# Side-chain swaps in a minibinder against a Clytia protein

The starting design was a 72-residue helical minibinder, rich in acidic residues, with no reliably predicted position on its target, the cnidarian restricted protein of Clytia hemisphaerica.

Target sequence: TEKEKDLLTPEELEAKTVANRRSSRCHKTSKRLQKIGKTIESLDEEEQEMVLAMTGEVMTDEESDEDENNVKIIMRRKLSWRSDKFELSMEKINSKTTNKTLMYRVNGLPSTRQPSENTNPIFVRNTENVE

Starting design: SEENFSEEQRERIQDIIILALDEFFYEEDDDDFGNISEEKIEAVFERIAAALGGDEDAYEFAASRFLEIIRS

The two are predicted to dock like this:
Amino acid sequence: TEKEKDLLTPEELEAKTVANRRSSRCHKTSKRLQKIGKTIESLDEEEQEMVLAMTGEVMTDEESDEDENNVKIIMRRKLSWRSDKFELSMEKINSKTTNKTLMYRVNGLPSTRQPSENTNPIFVRNTENVE
Amino acid sequence: SEENFSEEQRERIQDIIILALDEFFYEEDDDDFGNISEEKIEAVFERIAAALGGDEDAYEFAASRFLEIIRS
Repeated sequence: TEKEKDLLTPEELEAKTVANRRSSRCHKTSKRLQKIGKTIESLDEEEQEMVLAMTGEVMTDEESDEDENNVKIIMRRKLSWRSDKFELSMEKINSKTTNKTLMYRVNGLPSTRQPSENTNPIFVRNTENVE
Repeated sequence: SEENFSEEQRERIQDIIILALDEFFYEEDDDDFGNISEEKIEAVFERIAAALGGDEDAYEFAASRFLEIIRS
């Protein structure tokens, strides 16, 4: 409550609020796409496994922002470590929705988030061959 | 069961279910994830019924499948 806010600087409080909104949005997106993915019969076995296992941790960061004209946008920050197979699976799932409300999304700098120790390796790019 | 539908009918029904799921779980401006209400479910069922044009068998299948998915 108010007592706990007295222990945080305004900058610390704002950063925590932004991170919580990002996490909540990623969680909600993961749930929505997971339900849609369970409906798609054409997914192969690996894609189905990804749909069942995905969480907000592997969702693209989306943050509310404004462009230079003060128009509301969603800033997308890509996760450079996401595996190609998962990226293709997400494209396939998103293509099934007719509501392409991505018109207010712009690509920003990549996300700085890294996978955790517990992140399922099926979501993580094999970096051995990046060079 | 969906074996009673042609592949084209099944795909159309699945597209309708997908649109219903997208609408049901899409959030514009809310603060609570996963809030399942009878009113929200009823609104989605009305849209599924309308999209299926009075096909009772397709409606029963789609509504049952939708409920299965949101509860899973």

All structures and effects on binding described here came from a structure prediction model, and none was measured at the bench. Each mutant was built on the working design, the best one up to that point, and compared with it.

## F25D

Binder Phe25, in helix 1, became aspartate; it had no dependable contacts beforehand. The mutant ranked lower and was dropped. It also lacked a settled position, so contacts could not explain the cost of trading a ring for a charge.

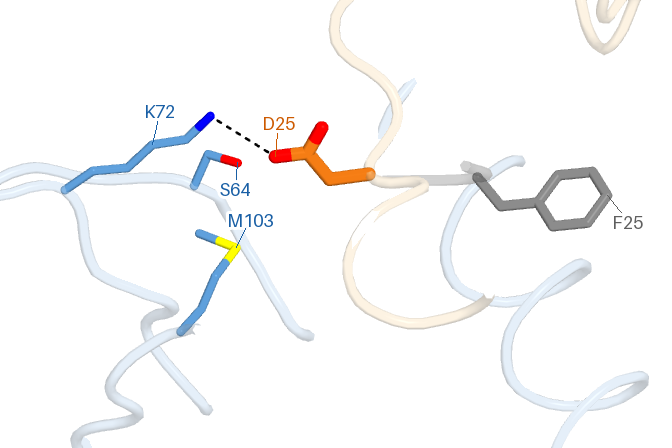
F25D near target Ser64, Lys72 and Met103, with the old binder laid onto the new pose, the old side chain gray, the new one orange and target residues blue. The close-ups each come from a single predicted structure, whose polar contacts are dashed; the discussion ignores those that don't recur across predictions.

## E11D/I18H/D30Y

These swaps changed binder Glu11 and Ile18 in helix 1 and Asp30 in a loop, none with an established partner. The combination underperformed in silico. Placement remained uncertain, and no single swap could be blamed.

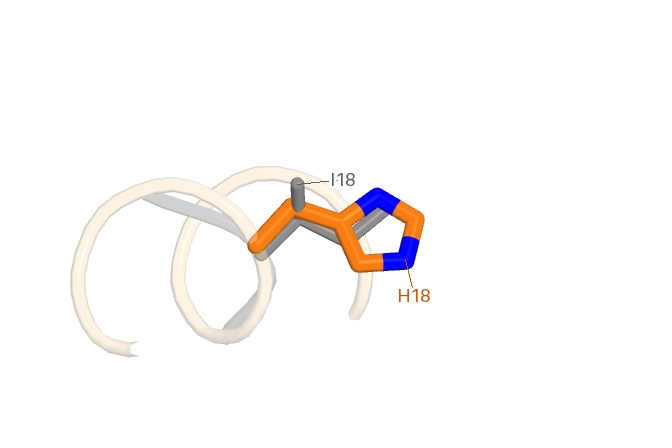
I18H, with the old binder laid onto the new pose and no target residue near enough to draw.

## R10L/D22S/E27R

Binder Arg10, Asp22 and Glu27, charged helix 1 residues without assignable contacts, were replaced together. This mutant ranked lower, leaving the starting design in place. No trustworthy arrangement emerged to show why.

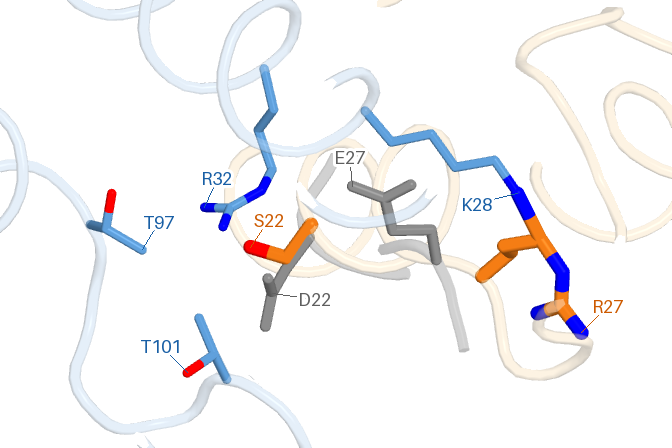
D22S and E27R near target Lys28, Arg32, Thr97 and Thr101, with the old binder laid onto the new pose.

## I69K

In helix 3, binder Ile69, which had no defined partner, became lysine. The modelled interface improved, and the mutant became the working design. Lys69 lay against target Thr39 and made a backbone hydrogen bond to target Lys35. Such a bond does not require lysine, so the contacts only partly explained the gain.

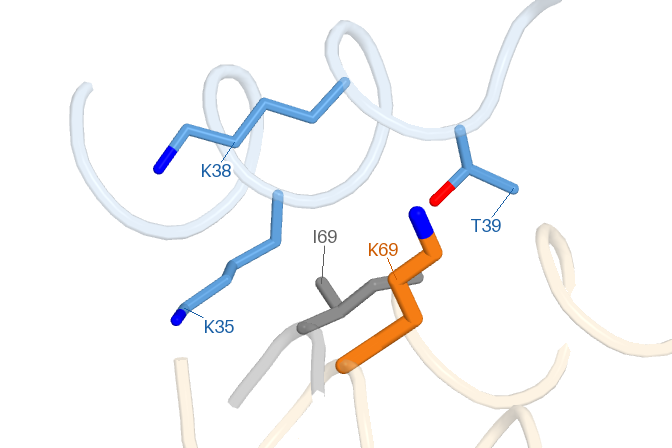
I69K beside target Lys35, Lys38 and Thr39.

## D22E

Binder Asp22 in helix 1, which formed a salt bridge with target Arg32 and touched target Ile36 and Thr97, was lengthened to glutamate. The modelled interface deteriorated sharply. The binder could no longer be placed reliably despite keeping its charge, suggesting that the site needed a carboxylate at aspartate's shorter reach.

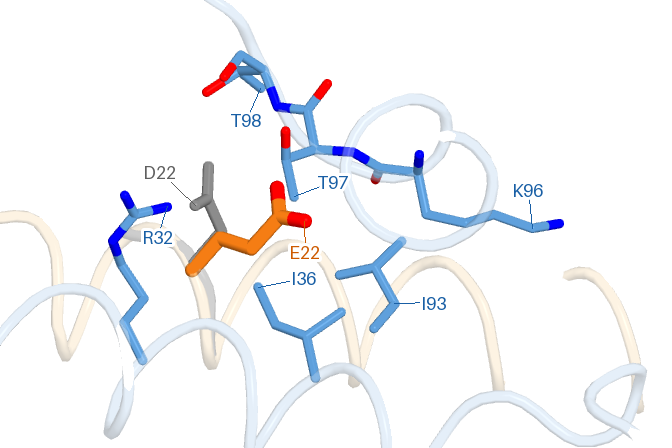
D22E laid onto the earlier pose, among target residues including Arg32, Ile36, Thr97 and Thr98.

## L19F

Binder Leu19 in helix 1 rested against target Thr97 before its swap to phenylalanine. The mutant underperformed in silico and was set aside. The ring met target Thr98 instead, and its bulk may have fitted this target loop less well.

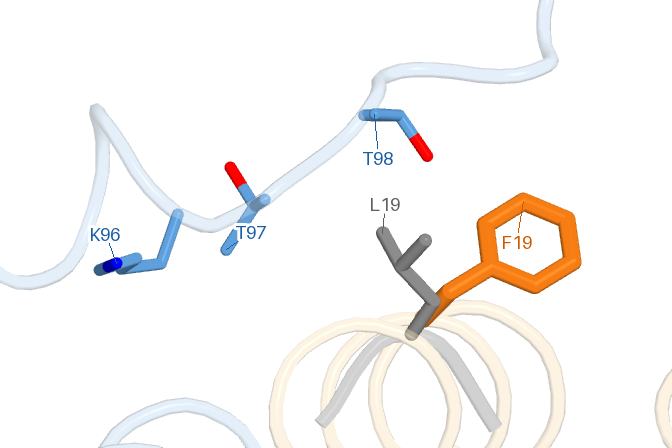
L19F beside target Lys96, Thr97 and Thr98.

## Q14E

Binder Gln14 in helix 1, hydrogen-bonded to the backbone of target Thr39, became glutamate. This swap ranked higher and was carried forward. Glu14 sat against target Thr39 and Ile40 and hydrogen-bonded to the backbone of target Glu41. A carboxylate is a good acceptor for a backbone amide, which perhaps outweighed the nearby negative charge of Glu41 itself.

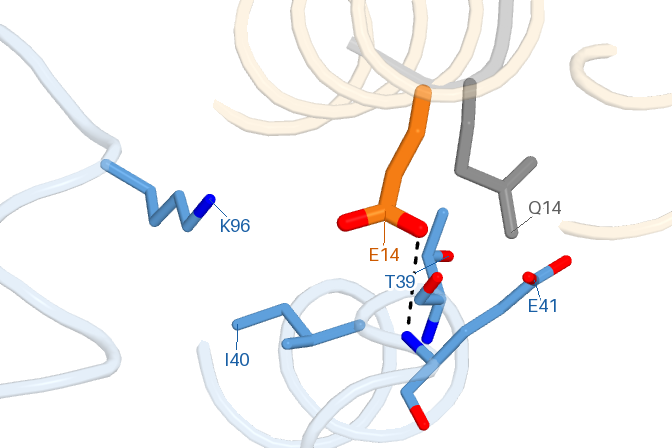
Q14E with target Thr39, Ile40, Glu41 and Lys96.

## L21I

Isoleucine replaced binder Leu21, a helix 1 residue that only grazed target Lys35, Ile36 and Thr39. The mutant ranked far lower and was discarded. It had no dependable docking position. Moving the side-chain branch nearer the backbone may have disturbed packing in this particular sequence, though such light contacts hardly explained so large a loss.

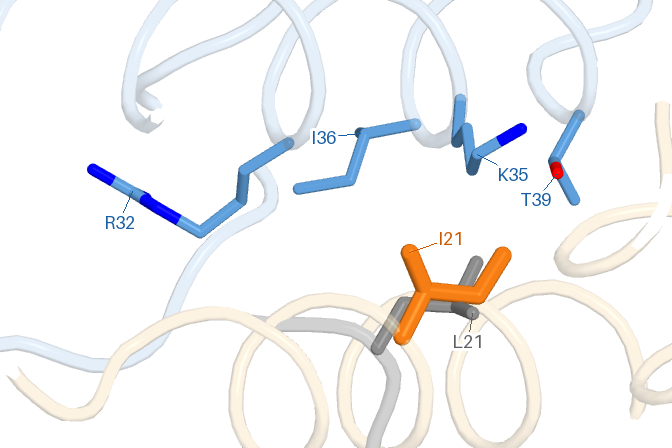
L21I near target Arg32, Lys35, Ile36 and Thr39.

## L21I/K69I/I70M

The same swap at binder Leu21 was combined with two in helix 3. There, Lys69 touched target Thr39 and bonded through its backbone to target Lys35, which binder Ile70 only brushed. The mutant outperformed the working design in silico and replaced it.

Binder Ile21 now pressed against target Lys35 and Ile36. Binder Ile69 and Met70 both lay against Lys35 and made backbone hydrogen bonds to it, with Ile69 also meeting target Thr39. Elsewhere, binder Glu14 gained a salt bridge to target Lys96, Phe25 reached target Lys28, and Arg65 hydrogen-bonded to the backbone of target Lys38. Binder Leu19, Asp22 and Tyr26 lost contact with target Thr97, Ile36 and Arg32, respectively.

The nonpolar side chains plausibly worked together around the hydrocarbon stem of target Lys35. No swap could take sole credit: the set included one that had fared badly alone and one that reversed an earlier gain.

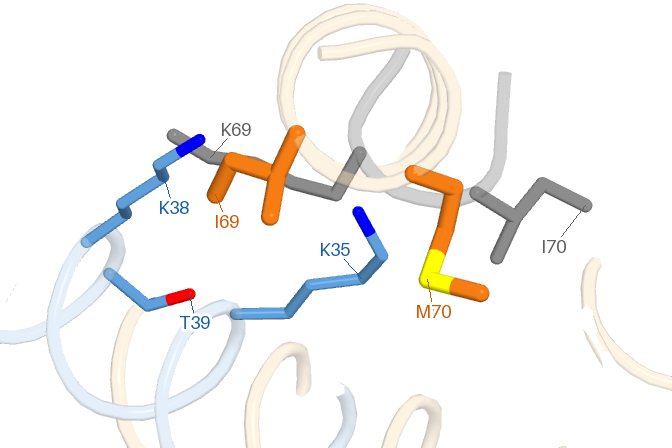
K69I and I70M beside target Lys35, Lys38 and Thr39.

## I18L/F25V/R65M

Before these swaps, binder Ile18 contacted target Ile36, Thr39 and Lys96, and Phe25 lay across target Lys28, Lys31, Arg32 and Lys35. Binder Arg65, in helix 3, bonded to the backbone of target Lys38. The modelled interface deteriorated severely. No convincing placement survived, possibly because several supports changed at once, but their shares could not be separated.

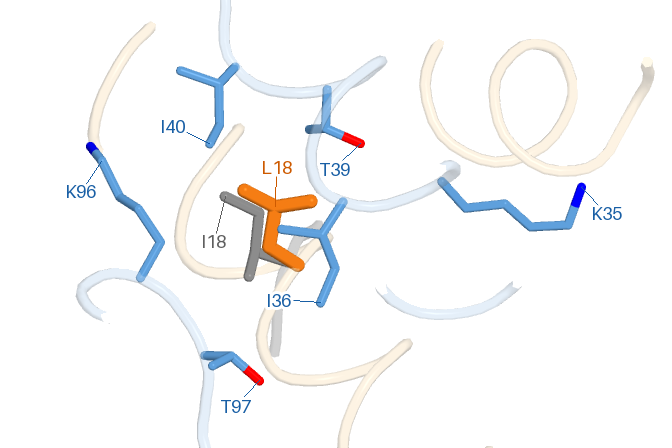
I18L laid onto the earlier pose, among target residues including Ile36, Thr39 and Lys96.

## Y26D/F33P/S72N

This mutant replaced binder Tyr26 in helix 1, which touched target Lys100, and two loop residues: Phe33, against target His27, and Ser72, hydrogen-bonded to target Lys38. It ranked about level and was not kept. Asp26 had no lasting contact, Pro33 skimmed target Lys31, and Asn72 bonded to target Lys38 through its own backbone. The original side chains seemed dispensable, at least in this combination.

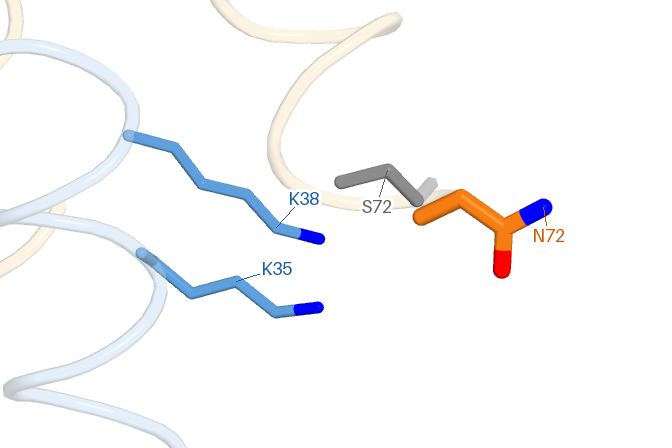
S72N beside target Lys35 and Lys38.

## D22Y

Tyrosine replaced binder Asp22, which paired with target Arg32 and hydrogen-bonded to target Thr97 and the backbone of target Thr98. The mutant underperformed in silico by a wide margin. Its position became uncertain, as with glutamate. A bulky neutral ring could not supply the salt bridge and probably did not fit a site suited to a short acid.

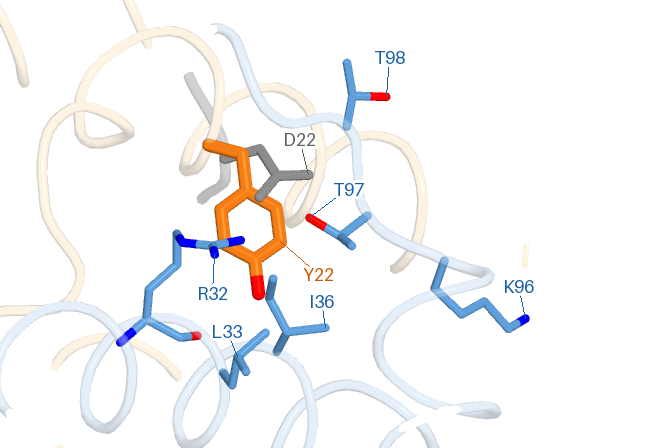
D22Y laid onto the earlier pose, among target residues including Arg32, Thr97 and Thr98.

## F25V

Binder Phe25, spanning target Lys28, Lys31, Arg32 and Lys35, was changed to valine on its own. The mutant ranked lower. Val25 kept no consistent contact with the target. Although hydrophobic, valine was probably too short to reach the lysine and arginine stems that the ring had covered.

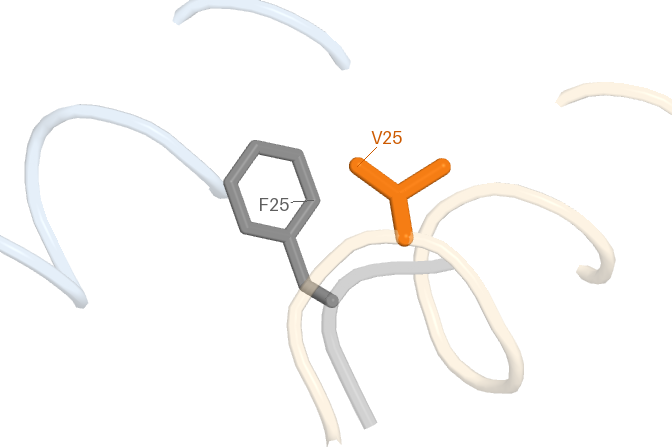
F25V, with the old binder laid onto the new pose and no target residue within drawing range.

## R10S

Binder Arg10 in helix 1, salt-bridged to target Glu41, was shortened to serine. The ranking held about steady, and the working design kept arginine. Ser10 made no regular contact, but binder Glu14 also ceased to sit near the like charge of target Glu41. Losing an attraction and a repulsion together may have evened out.

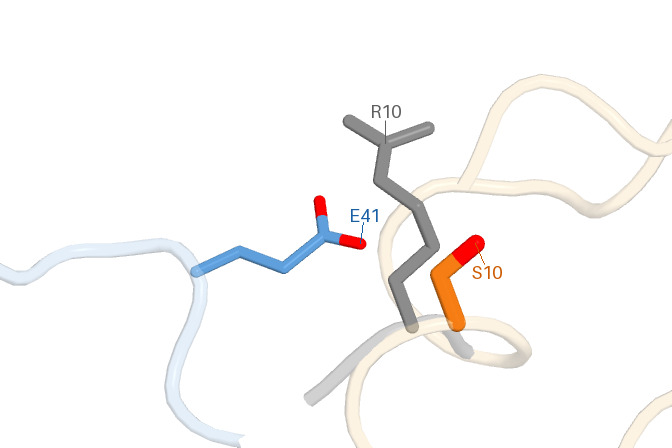
R10S beside target Glu41.

## Y26K

Binder Tyr26, resting on target Lys100, became lysine. The modelled interface deteriorated greatly. The binder lost its defined position, plausibly through repulsion from Lys100 and the basic target surface around it. Charge seemed a likelier cause than loss of the ring, since aspartate had been tolerated here alongside other swaps.

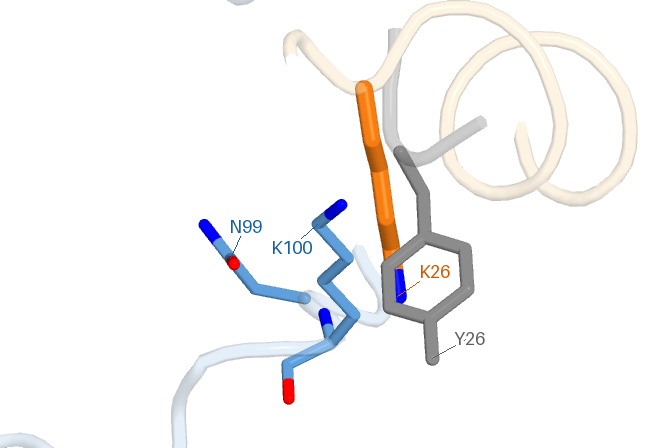
Y26K laid onto the earlier pose, near target Asn99 and Lys100.

## F25Y

This swap added a hydroxyl to binder Phe25, whose ring covered target Lys28, Lys31, Arg32 and Lys35. The mutant performed about equally in silico and was not adopted. Tyr25 kept those contacts and added a backbone hydrogen bond to target Lys28. The shared aromatic ring appeared to be what mattered.

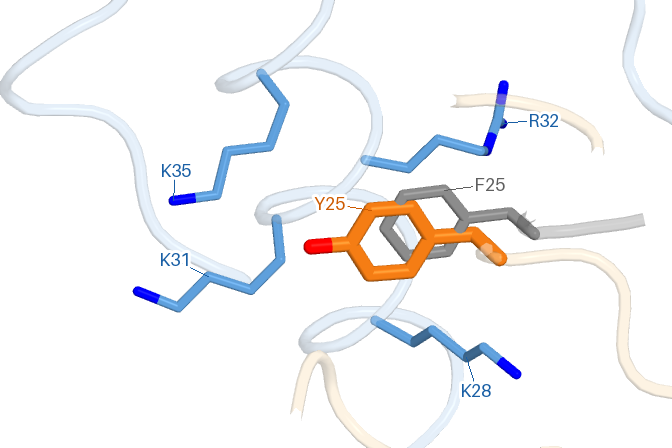
F25Y with target Lys28, Lys31, Arg32 and Lys35.

## F25Y/F33L/R65Q

Here the tyrosine swap at binder Phe25 accompanied changes to Phe33, which touched target His27, and Arg65, which bonded to the backbone of target Lys38. The ranking was essentially unchanged, so the working design stood. Tyr25 lay on target Lys28, Lys31 and Arg32, while Leu33 and Gln65 had no persistent partners. The lost contacts therefore looked secondary.

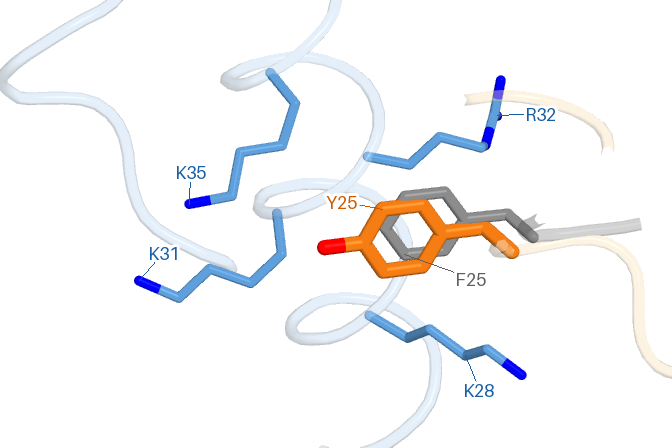
F25Y in the combined mutant, near target Lys28, Lys31, Arg32 and Lys35.

## G34D

Binder Gly34, a loop residue with no stable target contact, became aspartate. The mutant outperformed the working design in silico and was carried forward. Asp34 had no stable contact either, although binder Asp22 gained a hydrogen bond to target Thr98. Direct contacts did not explain the result; a less flexible loop or longer-range attraction to the basic site may have helped.

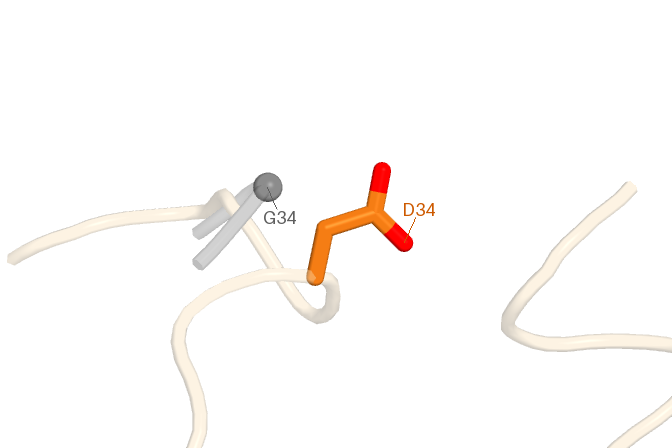
G34D, with the old binder laid onto the new pose and no target residue close enough to show.

## I69F

Phenylalanine replaced binder Ile69, which nestled against target Lys35, Lys38 and Thr39. The mutant ranked far lower and was dropped. It could not be positioned with any certainty. Both lysine and isoleucine had been accommodated here, so a broad, rigid ring may have crowded the target helix.

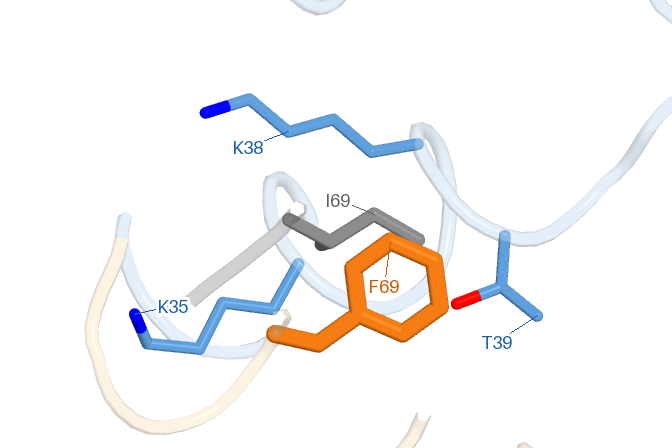
I69F beside target Lys35, Lys38 and Thr39.

## The resulting design

The best design overall carried Q14E/L21I/G34D/I70M, with position 69 back at its original isoleucine. It ranked far higher than the start, and its interface was predicted with confidence.

Final sequence: SEENFSEEQRERIEDIIILAIDEFFYEEDDDDFDNISEEKIEAVFERIAAALGGDEDAYEFAASRFLEIMRS

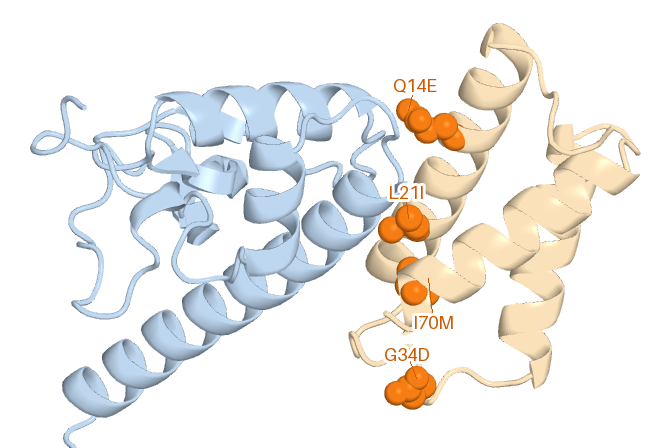
The whole final complex, with the target pale blue, the binder pale orange and side chains that differ from the start as orange spheres.

## What this target wants from a binder

The predictions favored nonpolar side chains along the target's lysine-rich helix. Binder Ile17, Ile18 and Ile21 in helix 1, with Ile69 and Met70 in helix 3, together covered target Lys35, Ile36 and Thr39. Binder positions 21, 69 and 70 were best treated as a set. Position 25 favored an aromatic ring, phenylalanine or tyrosine, across target Lys31, Arg32 and their neighbors.

Around that core, the predictions favored acids. Binder Asp22 linked target Arg32 to target Thr97 and Thr98, while Glu14 engaged target Lys96 and the backbone of target Glu41. Binder Asp34 appeared to help indirectly. Binder Glu23 paired with target Lys100 and Asp31 bonded to target His27, though neither was varied. Binder positions 10, 33, 65 and 72 looked more forgiving.

The changes to avoid on the binder, according to the predictions, were a longer or bulkier residue at 22, a small one at 25, a positive charge at 26, and phenylalanine at 19 or 69.